# Shaping a minibinder against an RES domain-containing protein

A tryptophan sat on a helix of our target, an RES domain-containing protein from bacteria, at a site that also took in strands and proline-rich loops. Facing that site was a helical minibinder of 80 residues.

Here was the target: MPTLDVDEDSLHSVFVRHIPHNADPLYQPPDPPDGRWQHGRVIAAWYFADEQATAWAEWYRALAGTGLPPAHAVPRDLWRWQVELDRVALLDDDDRLRRVGLPPPLPTISQWPACQVIGEQLHRDGYQAILVASAARPQHRNLVVFRERREVAGCMPQAPPTPITDVPPVPRGMRT

And here was our starting binder: MTIAEFLEEVKKFIKEFKEKYGSKKYTKEQKEELAKKIKDLFDKDFKDTILTIDFDKIVDSIKDDPDDVLDYLLSRFDNR

Backbone model:
Amino acid sequence: MPTLDVDEDSLHSVFVRHIPHNADPLYQPPDPPDGRWQHGRVIAAWYFADEQATAWAEWYRALAGTGLPPAHAVPRDLWRWQVELDRVALLDDDDRLRRVGLPPPLPTISQWPACQVIGEQLHRDGYQAILVASAARPQHRNLVVFRERREVAGCMPQAPPTPITDVPPVPRGMRT
Amino acid sequence: MTIAEFLEEVKKFIKEFKEKYGSKKYTKEQKEELAKKIKDLFDKDFKDTILTIDFDKIVDSIKDDPDDVLDYLLSRFDNR
Repeated sequence: MPTLDVDEDSLHSVFVRHIPHNADPLYQPPDPPDGRWQHGRVIAAWYFADEQATAWAEWYRALAGTGLPPAHAVPRDLWRWQVELDRVALLDDDDRLRRVGLPPPLPTISQWPACQVIGEQLHRDGYQAILVASAARPQHRNLVVFRERREVAGCMPQAPPTPITDVPPVPRGMRT
Repeated sequence: MTIAEFLEEVKKFIKEFKEKYGSKKYTKEQKEELAKKIKDLFDKDFKDTILTIDFDKIVDSIKDDPDDVLDYLLSRFDNR
């Protein structure tokens, strides 16, 4: 397979991820789930947001199709993660997406098959992560970190988490 | 029932399971007993949603430590 036309960079930043209250931030499912950029049967991944509001936008998007009221999905623990990675693929704007044959992101599962092909190719090509535009909150970013083991070198959760007990307000800039 | 309340009930089921059967290698039938309690609770409380868990995967997630089932369950509530 030809190498994808993708820019890469190192990444040294703080990202966020929220999980059910009192959960272990390093929990490791034996049957990893699928996401927008990978099938769990191929590789597990952590999905991080650039900031808290982006994480909640992604959460509201995910809940919208489930039938689970947001009040039933709280409390959650918001974890800050220090991220230090050397090989990050950059798919964080429309031009970069176009170069790999992807459209601008929409908050719909219908885009997942095409994104999963690209994400899994990037994993095979040795990228540790993908920096992507948030489909749920334009102008903001998610980070998808490929996870082969319980720990990923360079990705460290920063205790303590912030417990979020009330349903967060709809984030500014969320695409409906 | 909230996801957090569900997970706390599962932790309670696990505690009771360890008290009943100890910390030894568990039989398939013992694992199925725990998995049934978890699956029944999940199906009762989340039946009006598209959220699912798989009985056989619950059983398979219980190896030497029944707490391992929590890793499987957490994955069903994780955001993508």

Every structure and every change in binding you will hear about was computed from predicted interfaces, and none was measured. Each round made a mutation in the incumbent, the best design so far, and only a predicted improvement was carried forward.

## Round 1: F77T

We began in the binder's fourth helix, where Phe77 only grazed target Pro20 and Arg76. Against the incumbent, the F77T variant lost heavily on predicted affinity. It could not be placed reliably on the target. Since the ring touched the target so little, it may have been supporting the binder's own fold.

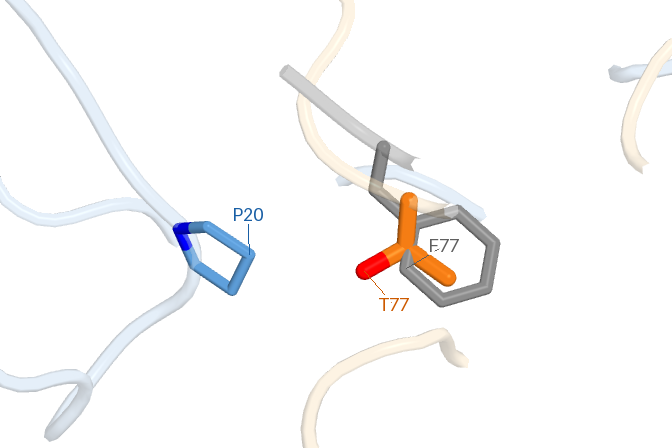
F77T beside target Pro20, with the old side chain in gray, the new one in orange and target residues in blue. In every panel, a dashed line is a polar contact in that particular model; the text counts only contacts that most of the models share.

## Round 2: D71F

On the same helix, Asp71 rested against target Tyr27 and Gln28 and hydrogen-bonded to the Gln28 backbone. D71F was predicted to leave the binder less able to bind. No dependable pose emerged, so I can only suggest that a bulky, nonpolar ring suited this polar contact poorly.

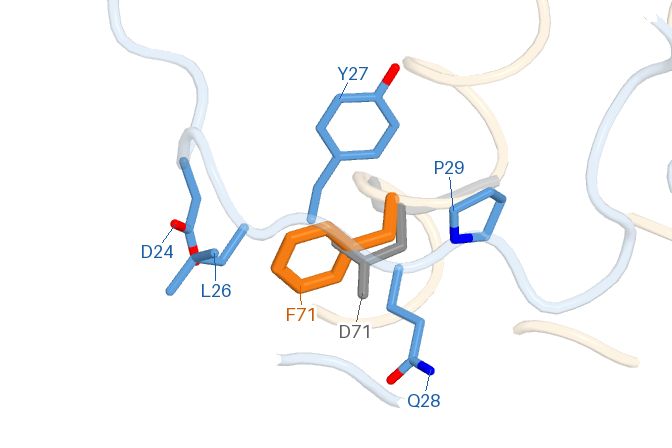
D71F, laid onto the earlier design's pose, near target Tyr27, Gln28 and Pro29.

## Round 3: F46D

Phe46, in the binder's second helix, leaned on target Leu68. With F46D in place, modelled binding was far weaker than for the incumbent. The binder's placement became uncertain. A carboxylate probably fared badly beside leucine, where it would shed water without finding a polar partner.

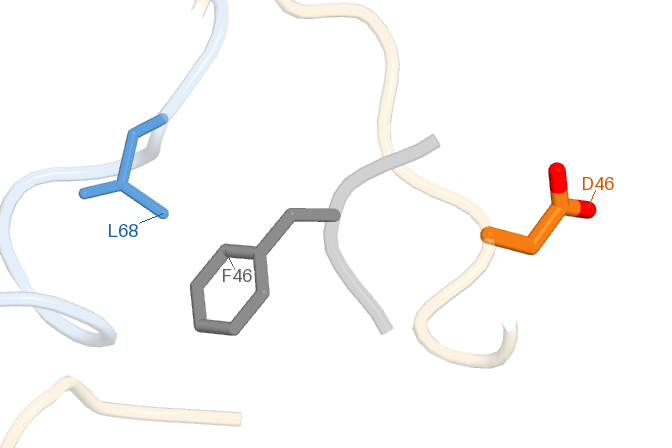
F46D, overlaid on the earlier design's pose, with target Leu68.

## Round 4: I50K

Ile50, in a binder loop, lay against target Thr66, and their backbones shared a hydrogen bond. The prediction for I50K: a much better binder, and our new incumbent. Lys50 kept the same contacts, so they did not explain the gain. Perhaps lysine's charged tip suited the solvent while its hydrocarbon stem still covered the threonine.

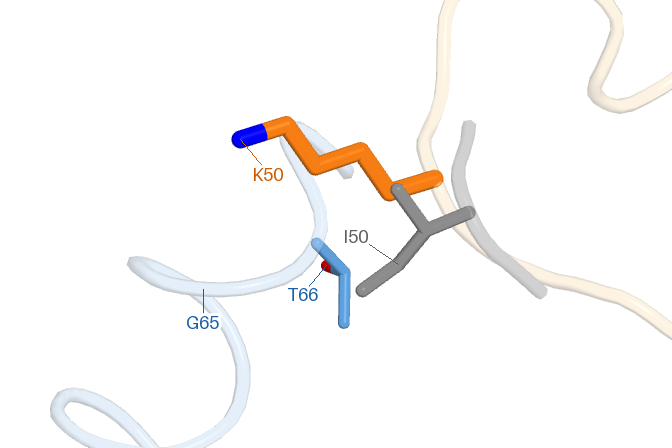
I50K beside target Gly65 and Thr66.

## Round 5: I3L

In the binder's first helix, Ile3 touched target Leu68 and Ala73 and made a backbone-to-backbone hydrogen bond with His72. Computationally, the binder carrying I3L bound less favorably than the incumbent. Leu3 retained all those partners. Leucine branches farther from the backbone than isoleucine does, so shape may have mattered.

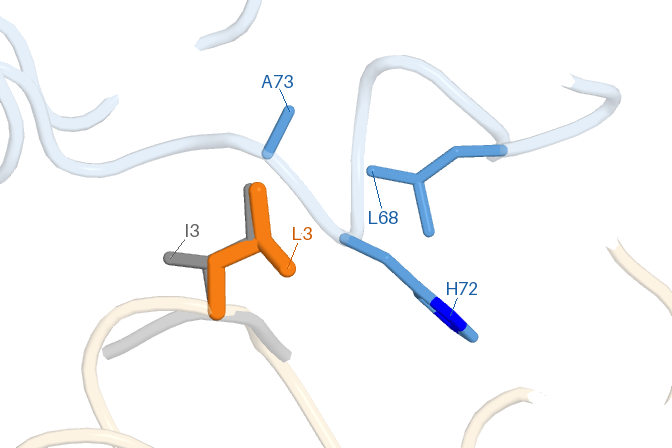
I3L with target Leu68, His72 and Ala73.

## Round 6: T49Y

The binder's loop residue Thr49 sat against target Gly67 and Leu68. The T49Y variant tied with the incumbent on predicted affinity, so we kept threonine. Tyr49 held both contacts and also reached target Pro69, but the extra surface apparently bought little.

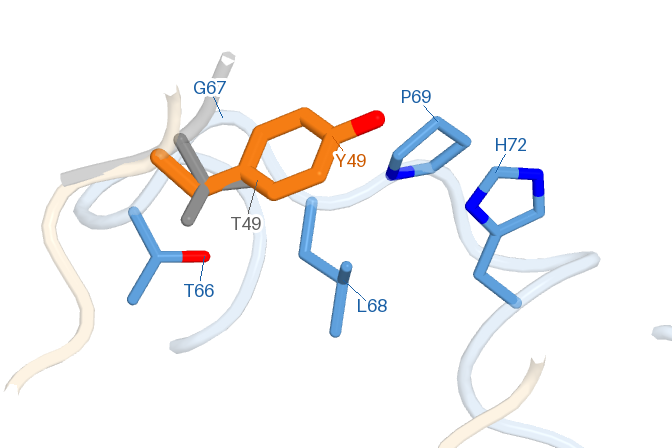
T49Y near target Gly67, Leu68 and Pro69.

## Round 7: N79F

In the binder's tail, Asn79 rested on the tryptophan I opened with, target Trp59. N79F was predicted to leave the binder far better able to bind, and it joined I50K in the incumbent.

Phe79 met both Trp59 and Leu63 of the target. Nearby, binder Arg80 gained hydrogen bonds to target Gln38 and the Ala45 backbone, while binder Asp78 lost its bond to target Tyr27. An aromatic ring likely covered this hydrophobic patch better than a polar amide, and the rearranged tail may have helped.

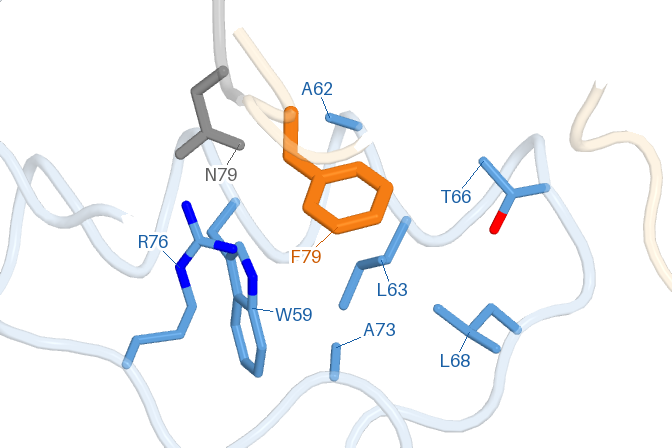
N79F among target Trp59, Ala62, Leu63 and Leu68.

## Round 8: D71N

We returned to binder Asp71, still against target Tyr27 and Gln28 and bonded to the latter's backbone. With D71N in place, computed binding was about the same as for the incumbent. Asn71 kept only the packing against Gln28. Neither the charge nor the hydrogen bond seemed essential; remembering phenylalanine here, I would infer a preference for something small and polar.

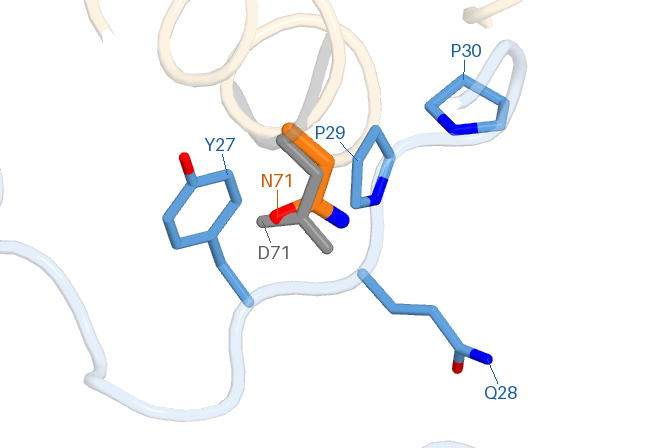
D71N beside target Tyr27, Gln28, Pro29 and Pro30.

## Round 9: I3Q

Binder Ile3, you will recall, touched target Leu68 and Ala73 and bonded to the His72 backbone. The prediction for I3Q: a worse binder. Gln3 preserved those contacts. Elsewhere, binder Arg80 lost its hydrogen bonds to target Gln38 and Ala45 and moved away from Arg17, while binder Asp78 regained its bond to target Tyr27. A flexible, polar side chain may have fitted the nonpolar surface less well.

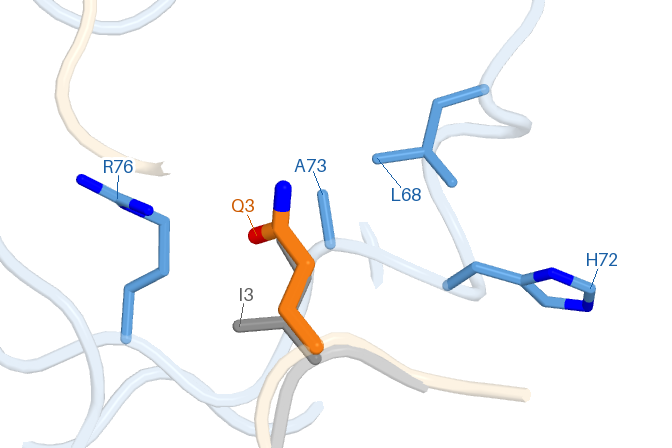
I3Q with target Leu68, His72, Ala73 and Arg76.

## Round 10: S61W

Ser61, in the binder's third helix, scarcely reached target Pro30. Computationally, the binder carrying S61W bound comparably to the incumbent. Trp61 covered target Pro30 and Asp31, and binder Leu7 and Asp68 picked up contacts, but binder Thr49 and Lys57 lost packing. The gains and losses may have cancelled.

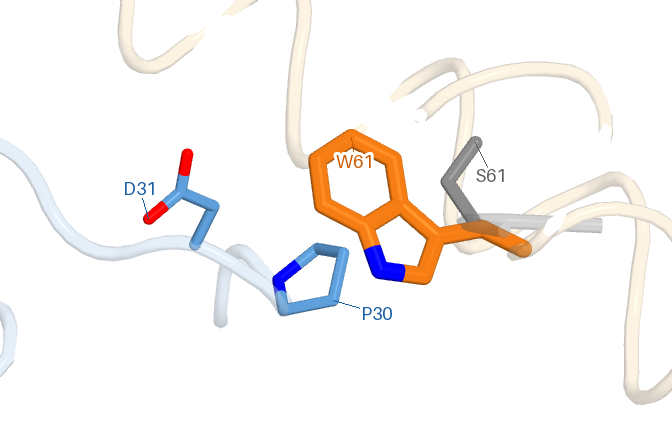
S61W beside target Pro30 and Asp31.

## Round 11: I3V

Next, valine replaced binder Ile3, the neighbor of target Leu68, His72 and Ala73. Against the incumbent, the I3V variant tied on predicted affinity. Val3 kept only the backbone hydrogen bond, while binder Phe79 now reached target Leu68.

Notice that leucine and glutamine had kept the packing and fared worse. Valine shares isoleucine's branch at the beta carbon, which suggested that this shape mattered more than those contacts.

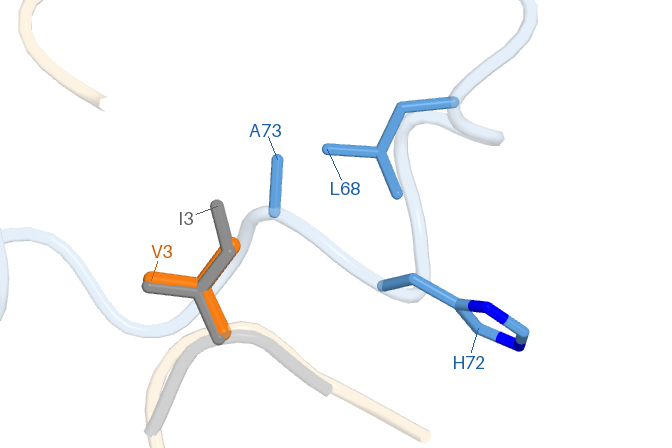
I3V near target Leu68, His72 and Ala73.

## Round 12: A4G

Next door, binder Ala4 touched target Pro75. A4G was expected to leave the binder about as able to bind as before. Gly4 made no lasting contact with the target, so the methyl group had probably contributed little.

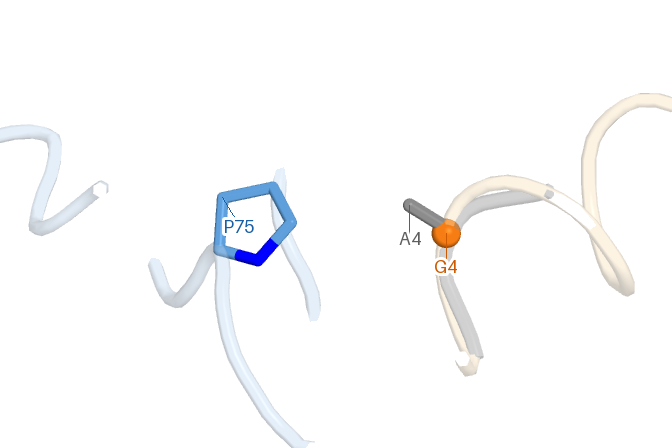
A4G beside target Pro75.

## Round 13: L7F

Farther along the binder's first helix, Leu7 just brushed target Pro20. With L7F in place, modelled binding was much the same as for the incumbent. Phe7 found no consistent partner on the target, although binder Asp78 recovered its hydrogen bond to target Tyr27. This position seemed peripheral.

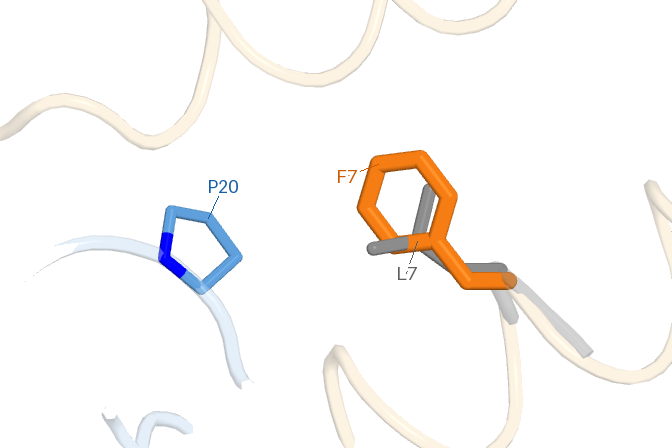
L7F near target Pro20.

## Round 14: A4S

Serine then replaced binder Ala4, which lay against target Pro75. The prediction for A4S: no real change in binding. Ser4 still touched the proline. Together with glycine, it suggested that small residues were interchangeable here.

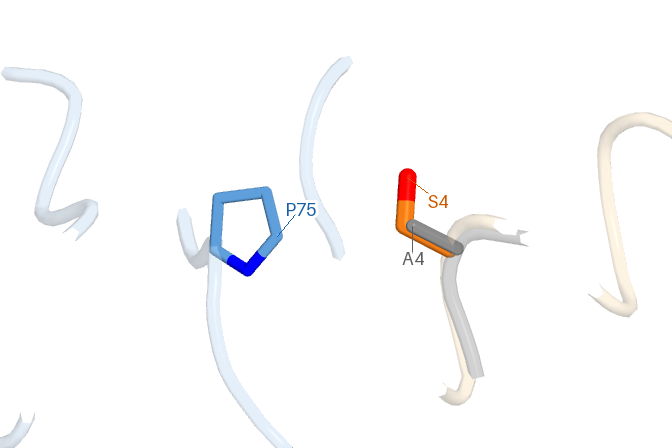
A4S with target Pro75.

## Round 15: R80E

The binder's C-terminal Arg80 lay against target Gly35 and Tyr47, hydrogen-bonded to Gln38 and the Ala45 backbone, and bonded through its own backbone to Arg61. It also sat near the positive charge of target Arg17. Computationally, the binder carrying R80E bound unfavorably compared with the incumbent.

Glu80 lost that whole network and met a like charge of its own in target Glu58. Binder Asp78 regained its bond to target Tyr27, apparently too little compensation. Reversing the charge probably exchanged one repulsion for another while sacrificing arginine's reach and hydrogen-bond donors.

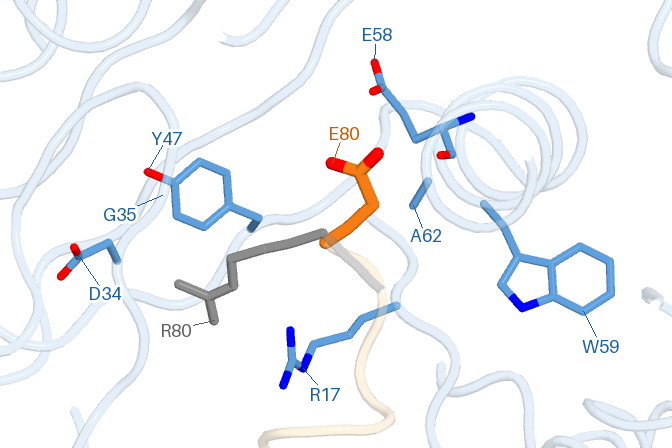
R80E among target Arg17, Gly35, Tyr47 and Glu58.

## Round 16: S75V

Ser75, in the binder's fourth helix, nestled against target Pro29 and Pro33. Against the incumbent, the S75V variant lost on predicted affinity. Val75 touched both prolines, and binder Phe79 reached target Leu68, but binder Lys57 and Arg80 lost their packing on target Asp31 and Gly35, respectively. Valine, bulkier and not well suited to helices, may have nudged the binder out of position.

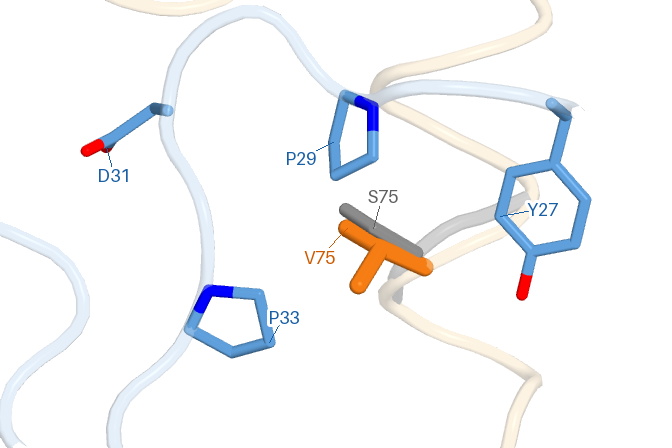
S75V beside target Pro29, Asp31 and Pro33.

## Round 17: L51W

The binder's loop residue Leu51 rested on target Thr66 and Leu68. L51W was predicted to leave the binder far less able to bind. Trp51 kept both partners and even added a backbone hydrogen bond with Thr66. Binder Leu74 and Arg80 also gained contacts, but binder Lys50 and Lys57 lost packing, and Arg80 lost its bond to target Gln38. The large ring probably distorted the surrounding interface.

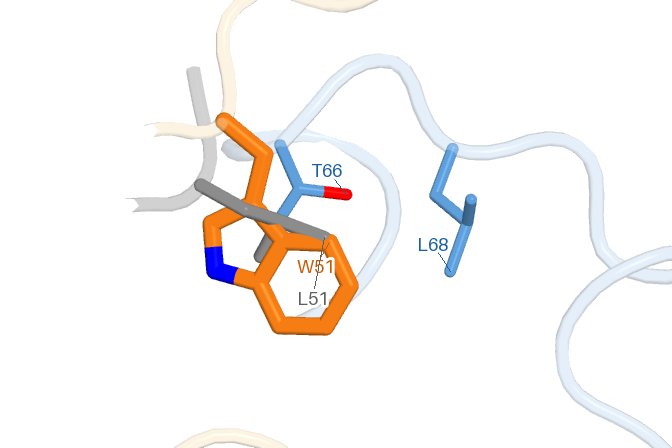
L51W with target Thr66 and Leu68.

## Round 18: K57A

Lys57, in the binder's third helix, lay against target Asp31 and formed a salt bridge with it. With K57A in place, computed binding was about the same as for the incumbent. Ala57 hardly reached the aspartate. Salt bridges often add little when water competes for both charges, and that may have applied here.

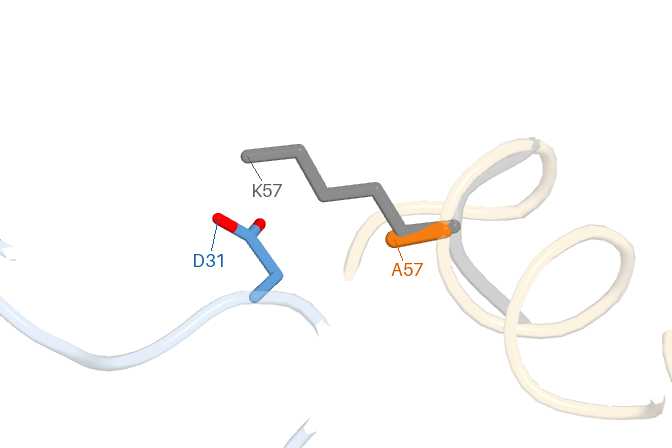
K57A near target Asp31.

## The resulting design: I50K/N79F

Our best design carried I50K/N79F. It had a confidently modelled interface and was predicted to bind far better than the starting binder.

Here was its sequence: MTIAEFLEEVKKFIKEFKEKYGSKKYTKEQKEELAKKIKDLFDKDFKDTKLTIDFDKIVDSIKDDPDDVLDYLLSRFDFR

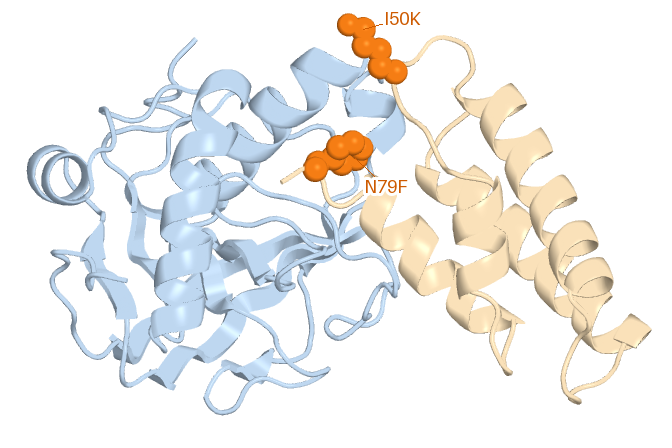
The whole final complex, with the target in pale blue, the binder in pale orange and the I50K/N79F side chains as orange spheres.

So what did this target want from a binder? The predictions favored hydrophobic cover for target Trp59, Leu63 and Leu68, supplied by phenylalanines at binder positions 79 and 46 and leucine at 51. Elsewhere on the binder, they favored lysine at 50 beside target Thr66, a beta-branched residue at 3, small polar residues at 71 and 75, and arginine's hydrogen bonds at 80. They also favored keeping binder Phe77, perhaps for the fold.

They disfavored added bulk at binder positions 51, 71 and 75, acidic residues at 46 and 80, threonine at 77, and leucine or glutamine at 3. Positions 4, 7, 49, 57 and 61 tolerated the mutations tried, a reminder that gaining or losing a contact was not enough, by itself, to change predicted binding.